User: Which surface of the target, a YprB ribonuclease H-like domain-containing protein from Terriglobales, does this antibody Fv cover?

Target: MATLVVDTGQDIVGIYSVQSRCFRFYRDQSIARAIRRLQSAHEVITYNGKHYDLEKLGKFAGLSSALPLKGVHSDMRSICWSDRIWGMDLISTYKMHLGDCPTFPDTHEGSVECDCYMTFKLWQLWNETN

Starting design: VH: QVQLQQSGPGLVKPSGTLSLTCAVSGASISSKGIWSWVRQSPGRGLEWIGGILSSGSPLYSPSLKSRVTMSVDQPKNQFSLHLTSVTAADTAVYYCARYRKKDSYWGQGTLVTVSS VL: DIQLTQSPSSLSVSVGDRVTITCRASQAIGLSLAWYQQKPGKAPKLLLYAADKLQSGVPSRFSGSGSGTDFTLTISSLQPEDFATYYCQHGLLRVFFGGGTKVEIK

Predicted structure:
Amino acid sequence: MATLVVDTGQDIVGIYSVQSRCFRFYRDQSIARAIRRLQSAHEVITYNGKHYDLEKLGKFAGLSSALPLKGVHSDMRSICWSDRIWGMDLISTYKMHLGDCPTFPDTHEGSVECDCYMTFKLWQLWNETN
Amino acid sequence: QVQLQQSGPGLVKPSGTLSLTCAVSGASISSKGIWSWVRQSPGRGLEWIGGILSSGSPLYSPSLKSRVTMSVDQPKNQFSLHLTSVTAADTAVYYCARYRKKDSYWGQGTLVTVSS
Amino acid sequence: DIQLTQSPSSLSVSVGDRVTITCRASQAIGLSLAWYQQKPGKAPKLLLYAADKLQSGVPSRFSGSGSGTDFTLTISSLQPEDFATYYCQHGLLRVFFGGGTKVEIK
């Protein structure tokens, strides 16, 4: 049963598997494989993916809607904040709960991997305390 | 019901190491929650020292990070605090605690005095 | 880092008085604020979590309000057992405490 953390960048998708503890990038034509992997997962974890990542992946798949998922979608933005509280980005939310962000390469790949890591750690904190 | 029982010496010499243990009953240390240490000194109120997720990843207060370690002993269902190079400023009541969103459980407290 | 500033630092009050204690966070924390009561020689006791949710067994005279940066604990009619020090607290792994408010008999 796969629990996957996903973040999207410019023409790349990063996926971290909670069970296997493996991170993988998907680019260009291989993004179609990422989409299939996400659609078969038991749980997909994002930060603000309800309004961003899943919409972007739906568009890539040729849909007029957000990417449909068979499993549960856990949006850590929605879990950490109420809808009435705006402007809470991932980095600020991570720092509040977990302290200093780790250093990743200043590249598109590094940014996506960093975001997956931060999203995973917020989910882990939530999963371990609720 | 989860209960936390503290043990360890209440008197530590300056420059020595403060060592406390928290024994957990009514739940496994591997169960969900954050296993934490907090201290309280006269006039300074409550101060967080550090916490460990059930996954075993510790995080420490920045002001104490260089001197503190926490560990888990799963066979004994216990977690421990070690604070090195103590001074009189480390004299406090030390509490262990288990935090979750909707509840917290606390040990009875241990007064640790740093004195010659 | 998040700083929690409580006011007042102490109160002298009588049984039956309405007590209001405030907690201000240095940045927005949503609803993620807890209130604790502590009596001398005892560990802190959770009163409220998530700003306004009453913990099991806590009398209904205790209530909380606020979101974002400004939070309030209210005791509608103080009872003799309510003389204590009250702390606001944010966080679960990284934990931040307010400086406390001592509620004393006058």

Advisor: Mainly two stretches where helices run into loops, Lys95 to Gly99 and Leu125 to Asn130. The light chain covers most of the first, and the heavy chain most of the second. Numbering is sequential along each chain. All structures and binding effects here are computed, not measured.

User: Relative to the starting design, is heavy K32H predicted to bind tighter or looser?

Advisor: Far looser. Heavy Lys32, in CDR-H1, hydrogen-bonds to the backbone of target Asn127 and lies against Glu128. With histidine, the complex cannot be modelled reliably. A shorter, mostly neutral ring may lack the reach and charge that suit this spot.

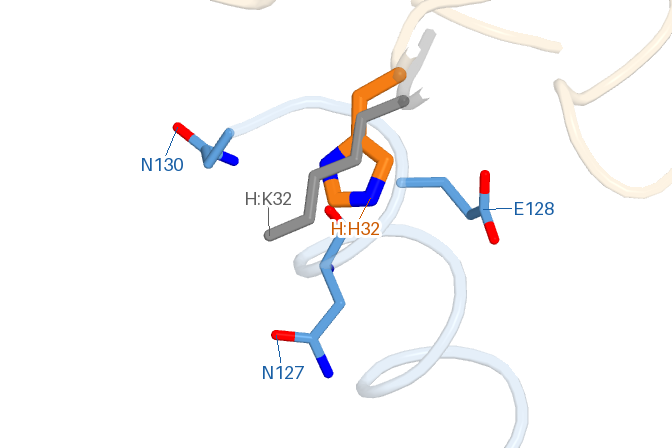
Heavy K32H near target Asn127, Glu128 and Asn130, with the old side chain gray, the new one orange and target residues blue. Throughout, dashed lines are the polar contacts of just the one model drawn; a bond that most other predictions lack is treated as absent in the text.

User: Is heavy L53M expected to enhance or reduce affinity?

Advisor: It is expected to enhance it, and becomes the incumbent, the design that later swaps build on. In CDR-H2, leucine rests against target Leu125 and Glu128. Methionine keeps both and reaches Gln124, while heavy Ser55 gains a hydrogen bond to Glu128. A longer, flexible hydrophobic side chain probably follows this helix better.

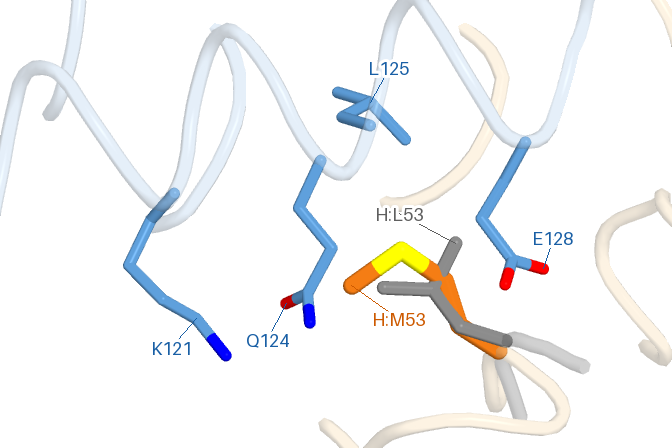
Heavy L53M beside target Lys121, Gln124, Leu125 and Glu128.

User: Is heavy G33E favourable or unfavourable for binding?

Advisor: Strongly unfavourable, by prediction. Heavy Gly33 forms a backbone-to-backbone hydrogen bond with target Glu128, and the variant has no trustworthy bound arrangement. Glutamate plausibly crowds this close approach and sets one negative charge beside another.

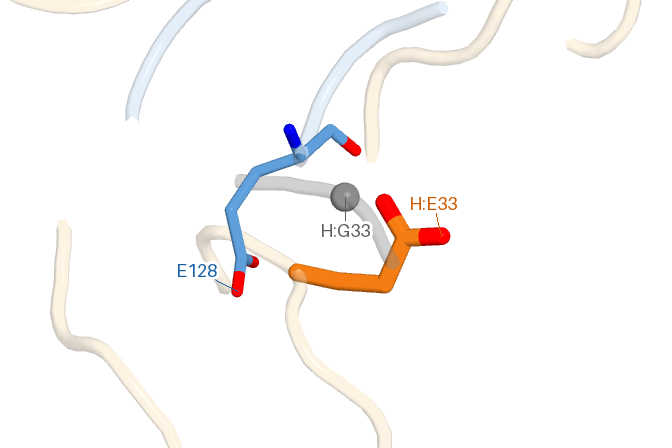
Heavy G33E, laid onto the earlier design's pose, by target Glu128.

User: Do heavy K101S and light G30Y together give a tighter or looser binder?

Advisor: Tighter, as modelled, so both are carried forward. In CDR-H3, serine keeps lysine's backbone hydrogen bond with target Thr129 and adds bonds to that residue's backbone and to Asn130. In CDR-L1, glycine only grazes target Trp81 and Ile85, whereas tyrosine spreads across Cys80, Trp81, Ser82 and Ile85. Either the polar bonds or the aromatic cover could help, and this trial cannot separate them.

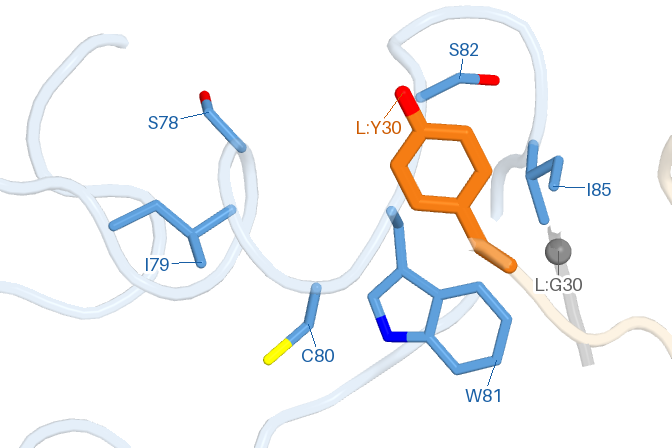
Light G30Y against target Ser78 to Ser82 and Ile85.

User: Should light R94K raise or lower affinity?

Advisor: The prediction is lower, so arginine stays. Light Arg94, in CDR-L3, hydrogen-bonds to the backbone of target Lys95 and lies along His97, Leu98 and Gly99. Lysine only brushes this stretch, and light Tyr30 loses target Cys80. The charge is unchanged, so arginine's broad, flat hydrogen-bonding tip seems to matter.

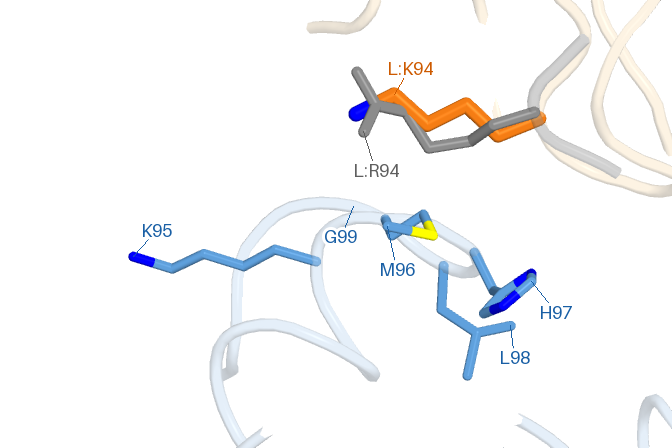
Light R94K along target Lys95 to Gly99.

User: Does light I29Y help or hurt binding?

Advisor: It is predicted to hurt. Light Ile29, in CDR-L1, skims target Trp81, Ile85 and Met96. Tyrosine presses more firmly on Trp81 and Met96, but light Gln27 loses target Met96 and light Arg94 loses Gly99. The larger ring may gain its contacts by displacing its neighbours.

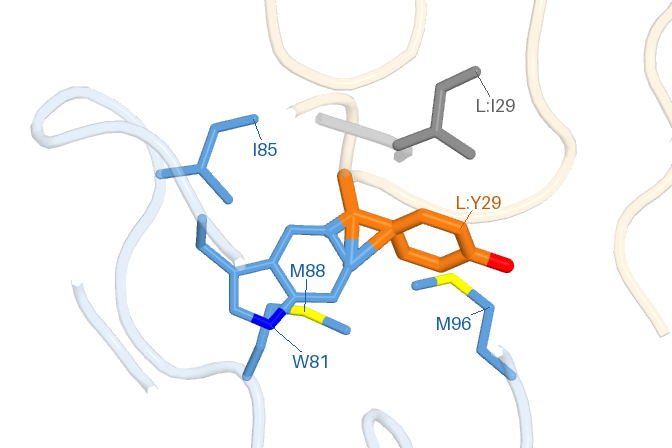
Light I29Y among target Trp81, Ile85, Met88 and Met96.

User: Against the incumbent, is heavy S55R tighter or looser?

Advisor: Neither; predicted affinity is about the same, and serine stays. Heavy Ser55, in CDR-H2, hydrogen-bonds to target Gln124 and Glu128, while arginine finds no lasting partner. Those bonds appear dispensable, perhaps because water can replace them.

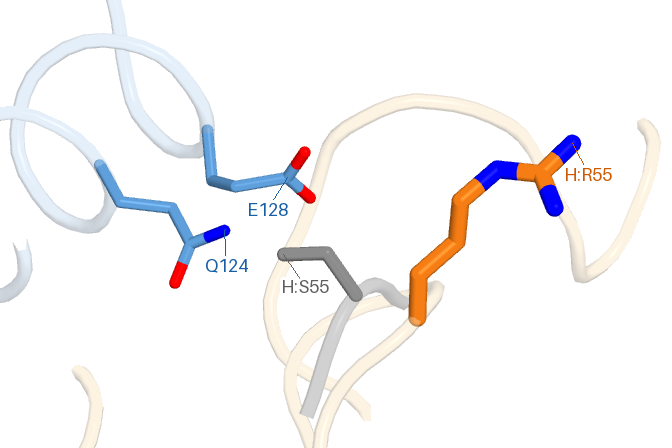
Heavy S55R near target Gln124 and Glu128.

User: Is light H90W expected to be affinity-enhancing or affinity-reducing?

Advisor: Expected to be enhancing, and it joins the incumbent. Histidine in CDR-L3 makes only glancing contact with target Met96 and His97, while tryptophan sits against both. Its wider ring probably fills the gap. Elsewhere, heavy Lys32 gains a hydrogen bond to the backbone of target Asn130, though heavy Ile34 loses Leu125.

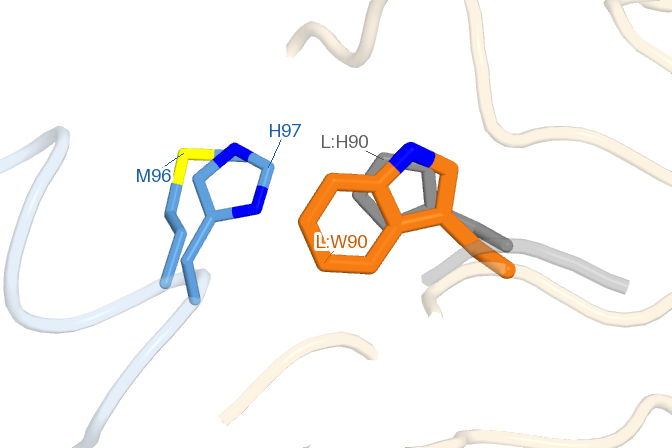
Light H90W against target Met96 and His97.

User: Is light L31Q favourable or unfavourable?

Advisor: Neither; it looks neutral in the predictions and is not kept. Leucine in CDR-L1 just reaches target Ile79. Glutamine hydrogen-bonds to that residue's backbone, and heavy Ser55 regains a bond to target Gln124. The new bonds may only repay the cost of shedding water.

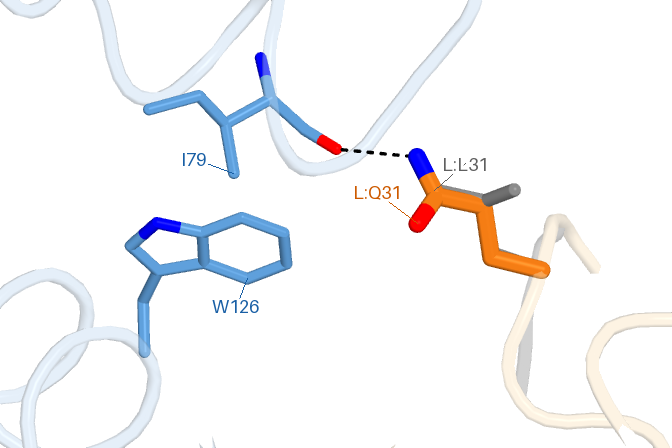
Light L31Q near target Ile79 and Trp126.

User: With light I29S and light L31I together, is binding tighter or looser?

Advisor: Far looser, by computation. Of isoleucine's faint contacts with target Trp81, Ile85 and Met96, light Ser29 retains only Trp81. Light Ile31 grazes target Ile79 as leucine does. Further off, heavy Lys32 loses its bond to target Asn130, heavy Met53 loses Gln124, and light Tyr30 loses Cys80. The loop may settle differently, but neither swap can be blamed alone.

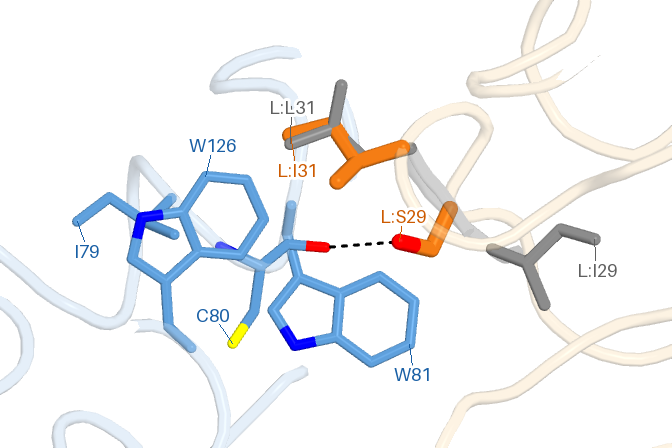
Light I29S and L31I, with the old binder laid onto the new pose, near target Ile79, Cys80, Trp81 and Trp126.

User: Would heavy S101H enhance or reduce affinity?

Advisor: It is expected to do neither, so serine remains. Histidine keeps the backbone-to-backbone bond with target Thr129, but trades serine's additional bonds to Thr129 and Asn130 for packing against Asn130. Lysine, serine and histidine all make that backbone bond, which may matter more than the side chain.

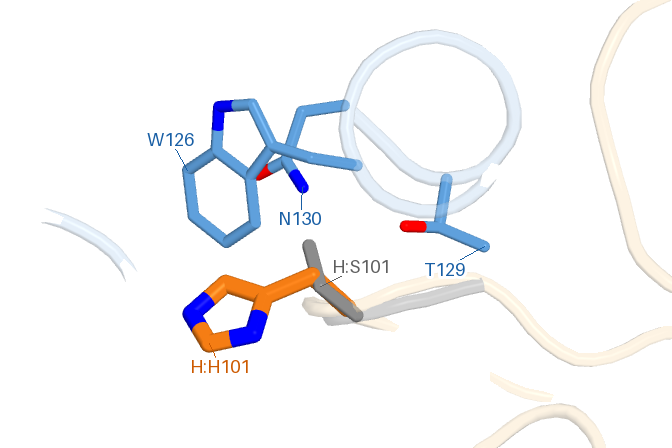
Heavy S101H beside target Trp126, Thr129 and Asn130.

User: Is light R94N good or bad for binding?

Advisor: The predictions make it strongly unfavourable. In the incumbent, arginine bonds to the backbones of target Lys95 and Met96 and lines His97 to Gly99. Asparagine holds only His97, by packing and a backbone bond. Heavy Gly33 and Ser54 gain backbone bonds to target Glu128, but heavy Lys32 and Ser55 lose hydrogen bonds and light Tyr30 loses target Cys80. Like lysine, asparagine seems unable to grip the whole stretch.

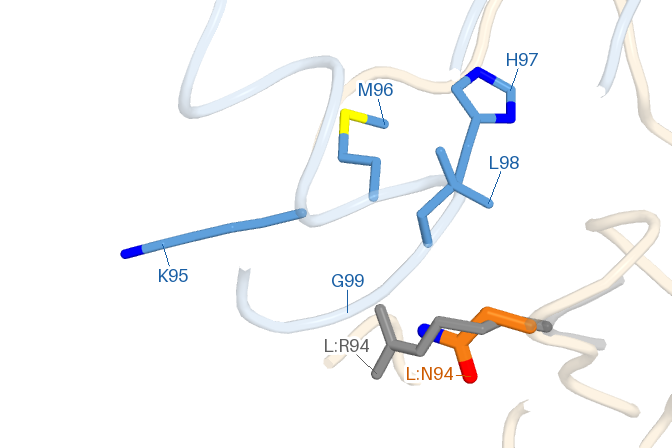
Light R94N along target Lys95 to Gly99.

User: Does light S32Y make a tighter or looser binder than the incumbent?

Advisor: Tighter, as predicted, and it is carried forward. Serine in CDR-L1 has no consistent contact with the target. Tyrosine reaches target His97, and heavy Ile34 recovers Leu125. The ring likely bridges a space that serine leaves open.

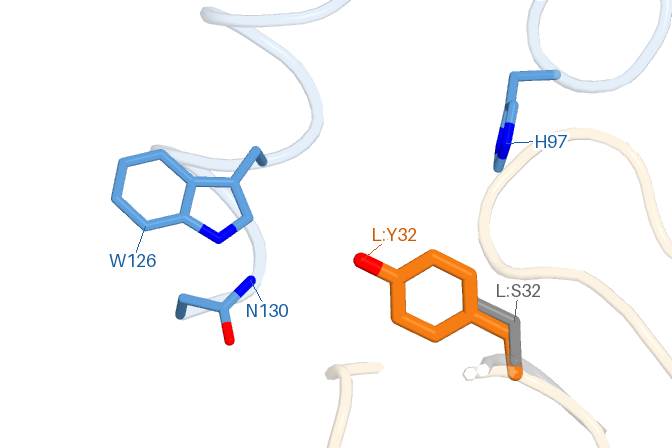
Light S32Y near target His97, Trp126 and Asn130.

User: Are heavy L59N and light W90H together expected to enhance or reduce affinity?

Advisor: Expected to reduce it greatly. Heavy Leu59, in CDR-H2, rests on target Leu98, a hydrophobic contact that asparagine gives up. Light His90 keeps target Met96 but loses tryptophan's hold on His97. Heavy Ile34 also loses target Leu125, light Tyr30 loses Cys80, and light Arg94 loses its bond to Lys95. The earlier gain from H90W suggests that reversing it contributes, but the share due to L59N is unknown.

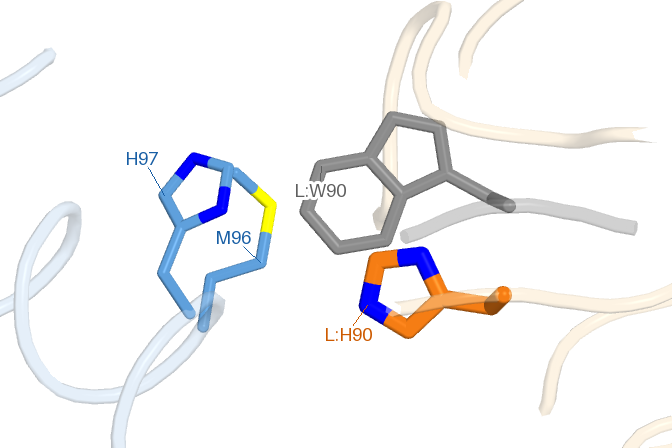
Light W90H beside target Met96 and His97.

User: Which design comes out best?

Advisor: The one carrying heavy L53M and K101S with light G30Y, S32Y and H90W. It is predicted to bind far better than the start, and its interface is modelled with confidence.

Final design: VH: QVQLQQSGPGLVKPSGTLSLTCAVSGASISSKGIWSWVRQSPGRGLEWIGGIMSSGSPLYSPSLKSRVTMSVDQPKNQFSLHLTSVTAADTAVYYCARYRSKDSYWGQGTLVTVSS VL: DIQLTQSPSSLSVSVGDRVTITCRASQAIYLYLAWYQQKPGKAPKLLLYAADKLQSGVPSRFSGSGSGTDFTLTISSLQPEDFATYYCQWGLLRVFFGGGTKVEIK

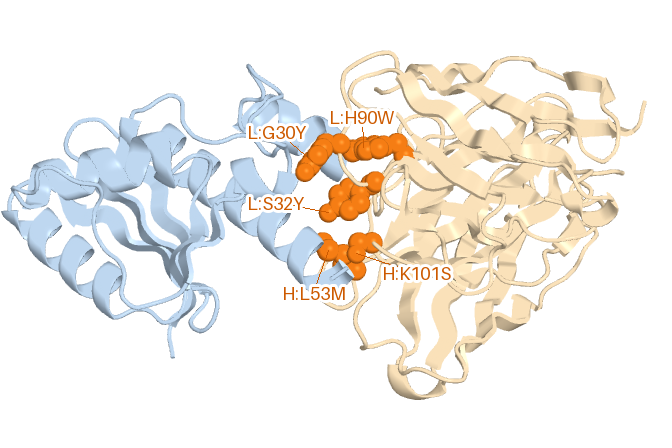
The whole final complex, target pale blue and binder pale orange, with side chains that differ from the start as orange spheres.

User: What does this target want from a binder?

Advisor: The predictions favour hydrogen bonds to its exposed backbone, surrounded by hydrophobic and aromatic packing. At target Gln124 to Asn130, that means lysine at heavy 32, glycine at heavy 33, flexible methionine at heavy 53, and a backbone bond from heavy 101, where serine and histidine do about equally well.

At target Lys95 to Gly99, they favour arginine at light 94, with tryptophan at light 90 and tyrosine at light 32 meeting His97. Tyrosine at light 30, covering the target's Trp81 loop, and leucine at heavy 59, against target Leu98, also belong to the best design, though neither is tested alone.

They argue against histidine at heavy 32, glutamate at heavy 33, shorter side chains at light 94, and replacing light Ile29 with bulky tyrosine. Hydrogen bonds added at light 31 or lost at heavy 55 make little predicted difference.